# Fitting a nanobody to CheY, swap by swap

How can a binder cover an oily patch of protein while accommodating the charges around it? This site on the chemotaxis protein CheY, from the Asgard group, poses that problem: its helices and an adjoining loop present leucine, isoleucine and phenylalanine beside glutamate and lysine.

Target sequence: MATIFIIDDEETIQFLYKEGLSLEGHKIIGTAHNGSKAIEDINKLKKYPDIIILDHRMPIKNGLDTLKEMKEYKIMSKSKILFITADPTVREEASKLGVTSFIQKPFSIIKLGKMITEIAN

Starting nanobody: DVQLVESGGGLVQAGGSLRLSCAASGFTFSNYIMYWGRQAPGKGREWVSGISPNSGYTAYASSVKGRFTISRDNAKNTLYLQMNNLKPEDTALYYCARLDIRLFRFDLNYIDHWGQGTQVTVSS

A model of the two together, with the target as the first chain:
Amino acid sequence: MATIFIIDDEETIQFLYKEGLSLEGHKIIGTAHNGSKAIEDINKLKKYPDIIILDHRMPIKNGLDTLKEMKEYKIMSKSKILFITADPTVREEASKLGVTSFIQKPFSIIKLGKMITEIAN
Amino acid sequence: DVQLVESGGGLVQAGGSLRLSCAASGFTFSNYIMYWGRQAPGKGREWVSGISPNSGYTAYASSVKGRFTISRDNAKNTLYLQMNNLKPEDTALYYCARLDIRLFRFDLNYIDHWGQGTQVTVSS
Repeated sequence: MATIFIIDDEETIQFLYKEGLSLEGHKIIGTAHNGSKAIEDINKLKKYPDIIILDHRMPIKNGLDTLKEMKEYKIMSKSKILFITADPTVREEASKLGVTSFIQKPFSIIKLGKMITEIAN
Repeated sequence: DVQLVESGGGLVQAGGSLRLSCAASGFTFSNYIMYWGRQAPGKGREWVSGISPNSGYTAYASSVKGRFTISRDNAKNTLYLQMNNLKPEDTALYYCARLDIRLFRFDLNYIDHWGQGTQVTVSS
């Protein structure tokens, strides 16, 4: 089972991740509404999350810009990134930045939970 | 059969309050995540607030957080939305929804049961 940090600007969406991933035995250890706050909060944790769920479309700093900064702070060497978007056009750039998986909406939260279990082993 | 019946809407002045209710029947209400959604004229549907089966967690859209409070009474199979400090932009058809997280795909087309809705109109 994995520890998860969620980066999504919609509290009502963060709630769904928490409910669905908890059913699959995972633990949400933090959330942030934007990439800048997320990086700040993750760097203050005593242990990095196993998984970071990152939405592309966010205010202040979008998902791709957040990935670039995470790479600079070496967060990607310590946490695996699941990049989530409705926009397939960003797949190639996200892949070049080193995301563990690119996930296009719509998707099943149950299937995502099982993928996280496999990735975290 | 699953039924969700909203009530408590109406016309209210800006700054006023309303309390919406959603009466549920035909399923084990206490087992489900419940949401309030709304749809303003000429706009798409948006989520307003959600609540876990045991009321342990609640969530709010940023546009209503601090003003609206979701609650549920599992003994009465009823979902509530207390709306305070109402604004003209809160004018919409408000509906409740039952969400089965195992079937949901982050797409409103996967919500299998919606209420008919109750109209809230906020005058300036």

All structures and binding effects here are computed, and none is measured. Residues are numbered sequentially along each chain, without an antibody numbering scheme. Each mutant is made from, and compared with, the best design so far, called the incumbent.

## I101R + R102W

What happens when arginine and tryptophan enter the binder's CDR3 loop together? The pair is predicted to weaken binding greatly. In the incumbent, Ile101 rests against target Leu16, Gly20 and Ile109, and Arg102 against target Ile110. The mutant cannot be placed reliably. A charge on that nonpolar patch is a plausible cause, but neither swap is tested alone.

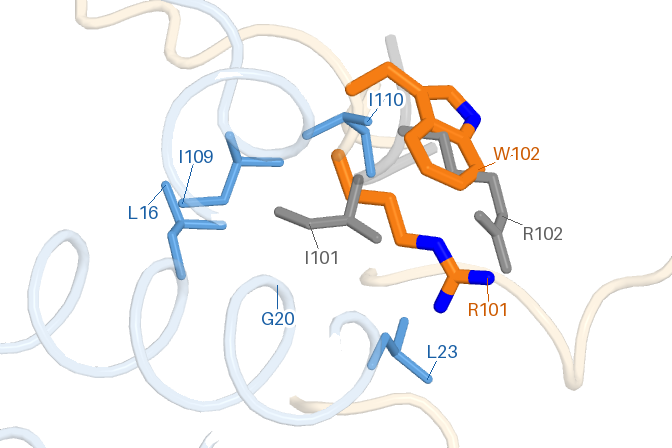
I101R + R102W near target Leu16, Gly20, Leu23, Ile109 and Ile110, with old side chains gray, new ones orange and target residues blue. The close-ups each come from a single predicted structure, whose polar contacts are dashed; the description keeps to bonds found in a majority of the models.

## Y35E

How does glutamate fare in place of this CDR1 tyrosine? It is expected to hurt. Binder Tyr35 hydrogen-bonds to the backbone of target Thr12 and lies against Thr12, Phe15 and Leu16. Glutamate only grazes the last two, and binder Tyr60 loses its backbone hydrogen bond to target Glu11. Despite some new contacts elsewhere, a carboxylate probably suits these oily neighbors poorly.

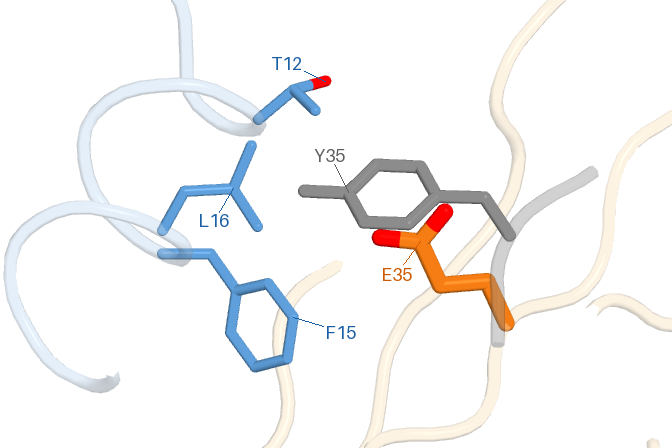
Y35E beside target Thr12, Phe15 and Leu16.

## I101V

What does removing one carbon from binder Ile101 do? The mutant is expected to be a weaker binder. Valine keeps target Gly20 and meets Leu23, but gives up Leu16 and Ile109, suggesting that isoleucine's extra reach matters.

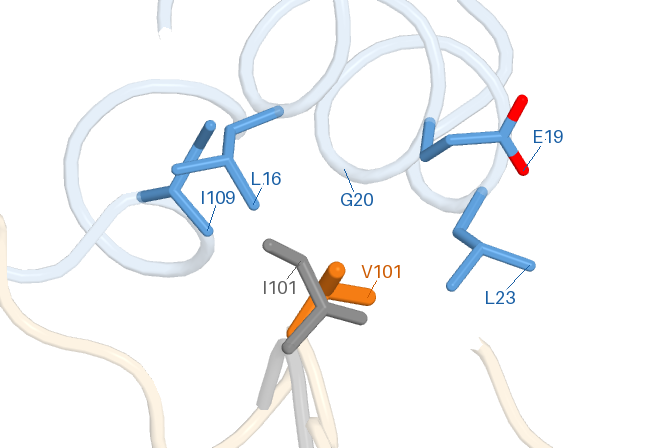
I101V among target Leu16, Glu19, Gly20, Leu23 and Ile109.

## Y35S + Y57K + I101Y

What follows from one swap in each CDR? Predicted binding is far weaker. The original side chains cover target Thr12, Phe15, Leu16, Lys18, Gly20 and Ile109, whereas the mutant has no dependable bound arrangement. The blame cannot be divided among the swaps.

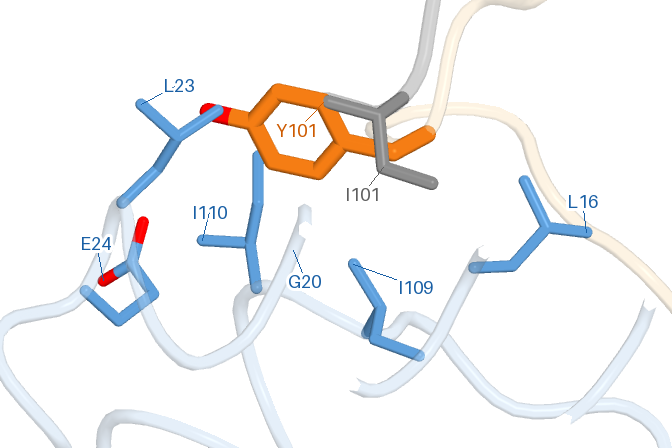
I101Y with target Leu16, Gly20, Leu23, Glu24, Ile109 and Ile110.

## S55G

Does it matter if this CDR2 serine becomes glycine? Binding is predicted to stay about the same, so the incumbent stands. Neither residue keeps a steady hold on the target, which probably explains the indifference.

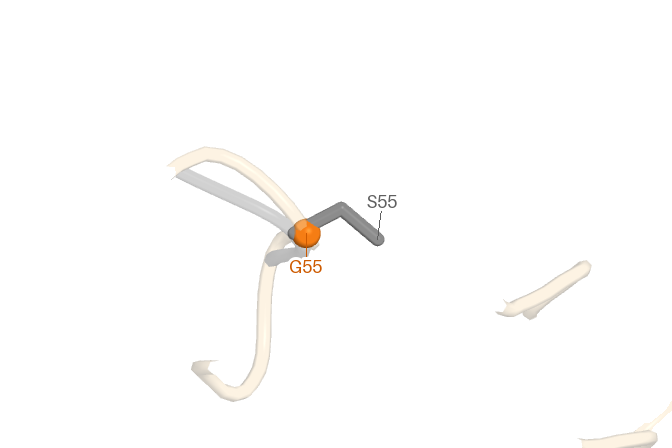
S55G, with no target residue close enough to draw.

## R105T + D107G

How does CDR3 respond to losing two opposite charges? The pair is predicted to strengthen binding, and this mutant becomes the incumbent. Binder Arg105 contacts target Phe107 and Ser108, with a backbone hydrogen bond to Phe107. Thr105 lacks that bond but adds target Pro106, while binder position 107 remains only marginally in contact.

New backbone hydrogen bonds join binder Phe104 to target Ile109 and binder Phe106 to target Phe107, although binder Arg102 leaves target Ile110. Smaller residues may let the loop settle along the target's backbone, but neither swap earns the credit alone.

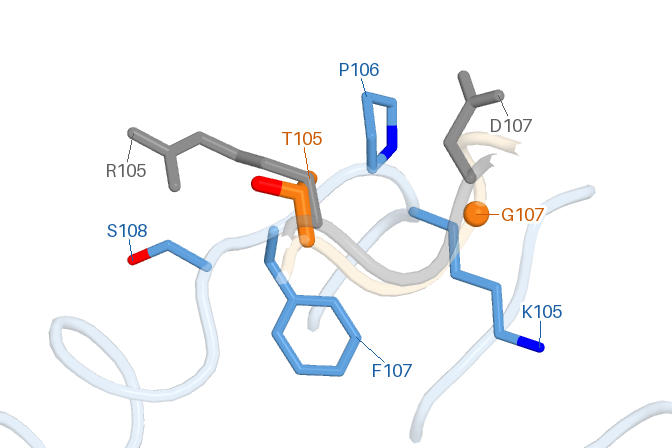
R105T + D107G beside target Lys105, Pro106, Phe107 and Ser108.

## G50R

What if arginine replaces this CDR2 glycine? It is expected to hurt badly. Binder Gly50 just brushes target Phe15, and with arginine no reliable complex emerges. There is probably too little room for a long, charged side chain.

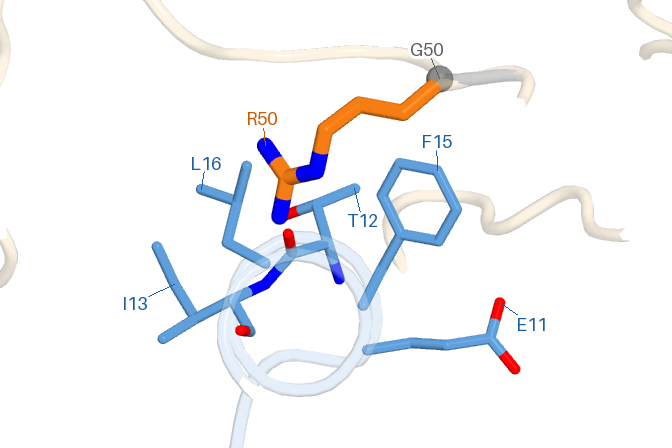
G50R laid onto the incumbent's pose, with target Glu11, Thr12, Ile13, Phe15 and Leu16.

## Y57D

What comes of trading a CDR2 tyrosine for aspartate? The mutant is expected to be a stronger binder and takes over as incumbent. Binder Tyr57 leans on target Phe15. Asp57 keeps that contact and forms a salt bridge with target Lys18, though it also approaches the negative Glu19. Either the charge pairing or the smaller size could account for the gain.

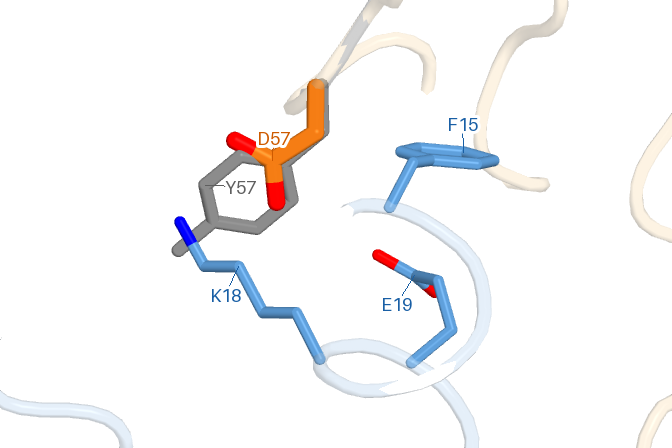
Y57D with target Phe15, Lys18 and Glu19.

## D57L

And how does leucine compare at the same position? Predicted binding is essentially unchanged, and Asp57 stays. Leucine lies against target Phe15 and Lys18, with neither the salt bridge nor the repulsion from Glu19. The bridge therefore seems dispensable: nonpolar contact may compensate, or both residues may simply fit better than tyrosine.

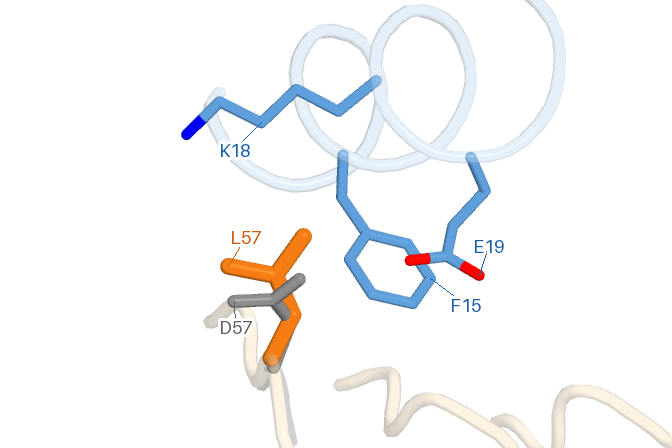
D57L with target Phe15, Lys18 and Glu19.

## T58S + A59Y + G107W

What do a serine and two aromatic residues bring? Together they are predicted to weaken binding. Binder Tyr59 meets the same target residues as alanine (Glu11, Thr12 and Phe15), Trp107 rests on target Pro106, and Ser58 hardly engages. Binder Tyr60 loses its bond to target Glu11, and binder Tyr35 no longer bonds to the backbone of target Thr12, though other hydrogen bonds form. Added bulk may shift the interface, but no swap is isolated.

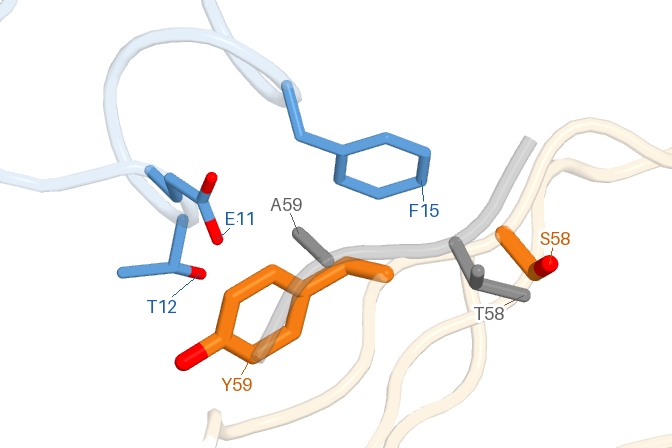
A59Y + T58S near target Glu11, Thr12 and Phe15.

## L99I + G107A

How do an isomer and an added methyl group affect CDR3? They are expected to make little difference, and neither is kept. Binder Ile99 touches target Leu16 more lightly than leucine does, while Ala107, like glycine, skims target Pro106. The backbone bond from binder Phe106 to target Phe107 also disappears. The contacts do not explain why these losses cost so little.

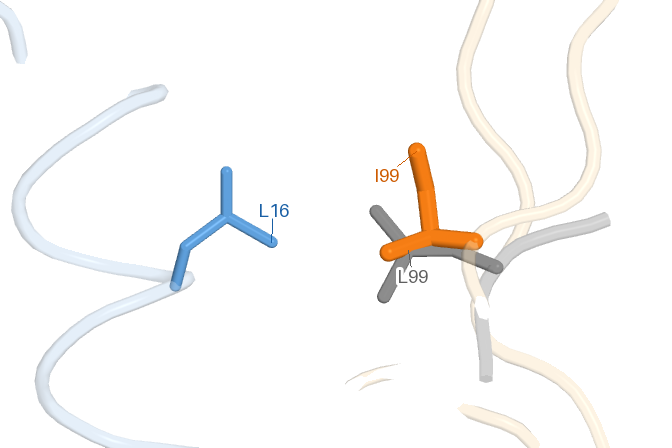
L99I beside target Leu16.

## F104K

What is the effect of lysine in place of this CDR3 phenylalanine? The mutant is expected to be a much weaker binder. Binder Phe104 covers target Leu16 and shares a backbone hydrogen bond with Ile109. Lysine makes no lasting contact, and binder Ile101 also loses target Leu16, Glu19 and Gly20. The ring probably anchors this stretch of the loop.

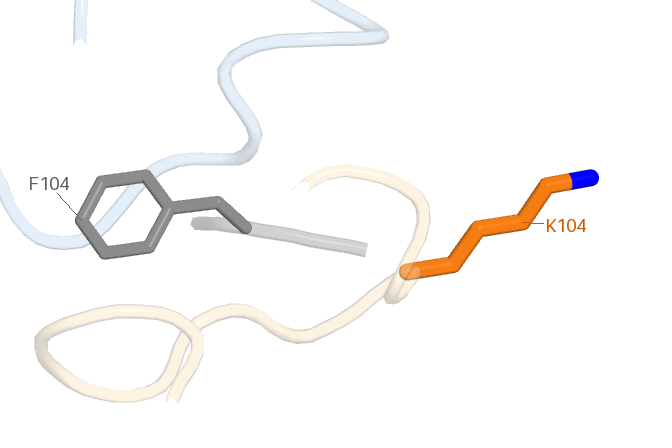
F104K, with the old binder laid onto the new pose and no target residue close enough to draw.

## I33K + A59T

What happens with lysine in CDR1 and threonine in CDR2? Binding is predicted to weaken sharply. Binder Ile33 and Ala59 both touch target Phe15, and Ile33 also meets Glu19. Lysine might in principle pair with that glutamate, but the mutant finds no trustworthy placement. Lost nonpolar cover over Phe15 is one possible reason, and either swap could contribute.

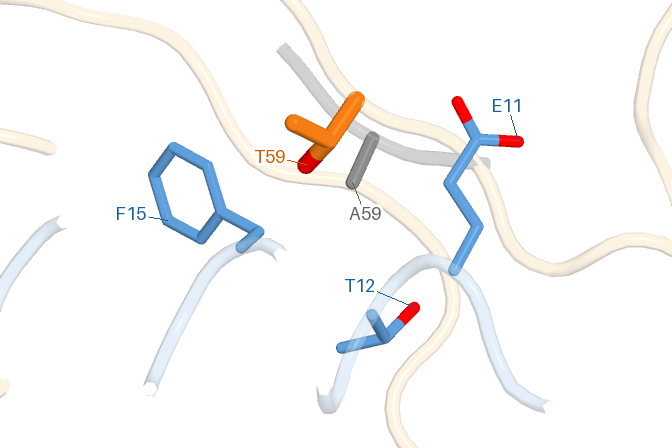
A59T near target Glu11, Thr12 and Phe15.

## L99Y

How does tyrosine serve in place of binder Leu99? This swap is expected to hurt. Leucine sits against target Leu16, whereas tyrosine holds no steady contact, and binder Tyr35 loses its packing against target Thr12. Since isoleucine is tolerated, the position seems to prefer a medium aliphatic side chain.

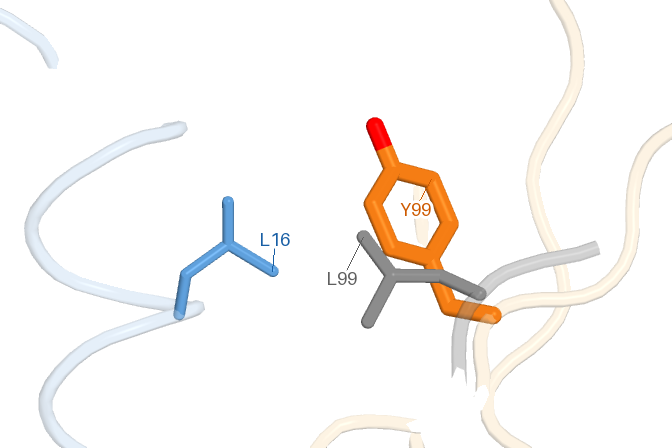
L99Y beside target Leu16.

## L108G + Y110S + I111K

What results from replacing three hydrophobic residues late in CDR3? The combination is expected to help, and it becomes the incumbent. Binder Leu108 presses on target Pro106, which glycine scarcely reaches, and binder positions 110 and 111 have no steady contact before or after.

Farther away, binder Trp47 gains target Phe15 and Leu16, and binder Arg102 gains target Leu23, while binder Tyr35 loses target Thr12 and Phe15. The local contacts do not explain the gain, so the swaps may act indirectly by reseating the binder.

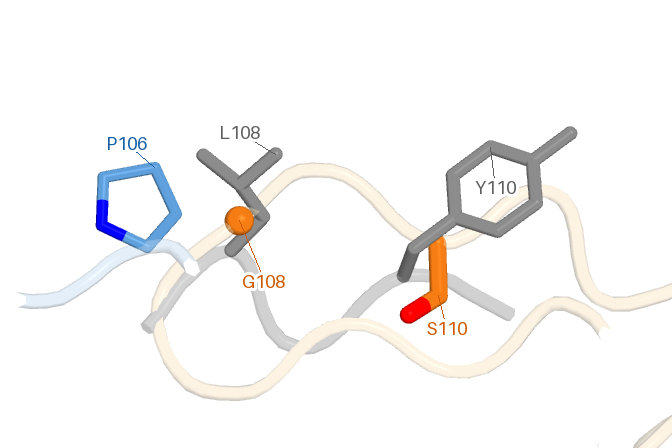
L108G + Y110S with target Pro106.

## G107R

What does arginine do at binder position 107? It is predicted to weaken binding. Glycine only brushes target Lys105 and Pro106. Arginine reaches target Ala86 and Lys105, but binder Thr105 loses target Pro106. Its bulk, or its positive charge beside a lysine, may outweigh the added contact.

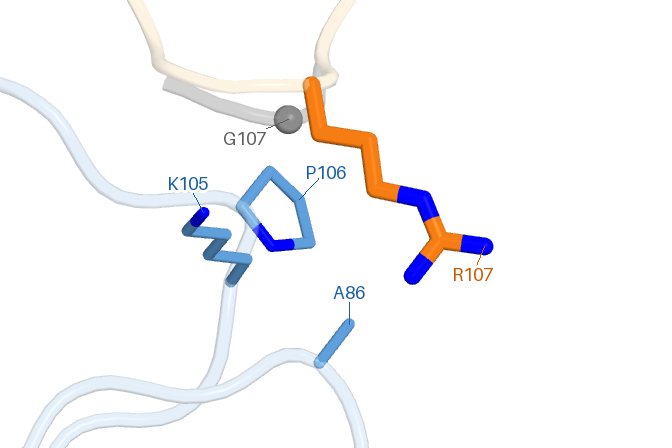
G107R with target Ala86, Lys105 and Pro106.

## What this target wants

The best design overall carries Y57D + R105T + D107G + L108G + Y110S + I111K. It is expected to be a far stronger binder than the starting nanobody, and its interface is modelled with confidence.

Final sequence: DVQLVESGGGLVQAGGSLRLSCAASGFTFSNYIMYWGRQAPGKGREWVSGISPNSGDTAYASSVKGRFTISRDNAKNTLYLQMNNLKPEDTALYYCARLDIRLFTFGGNSKDHWGQGTQVTVSS

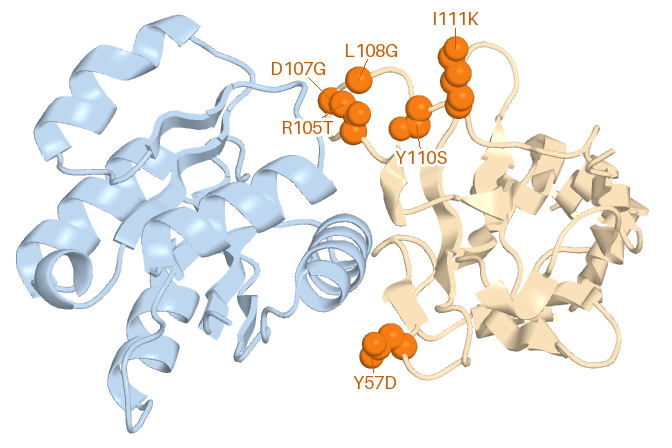
The final complex, with the target pale blue, the binder pale orange and side chains that differ from the start as orange spheres.

The predictions favor a nonpolar core. Binder Ile33, Trp47 and Ala59 surround target Phe15, while binder Leu99, Phe104 and Phe106 gather on target Leu16, with Phe106 also reaching target Ile13, Tyr17, Phe107 and Ile109. In the binder, position 99 suits a medium aliphatic residue, 101 prefers isoleucine to valine, and 104 prefers its aromatic ring to lysine.

Around that core, the favored design bonds the backbones of binder Phe104 and Phe106 to target Ile109 and Phe107, and holds target Glu11 through the backbone of binder Tyr60 and a salt bridge from binder Lys65. Aspartate and leucine serve about equally at binder position 57. Small residues at binder positions 105, 107 and 108 accompany the gains, though only in combination with other swaps.

The predictions argue against charged side chains at binder positions 35, 50 and 104, and less certainly at 33 and 101. They also disfavor extra bulk at 99 and 107, and possibly at 59, even where a larger side chain reaches more of the target.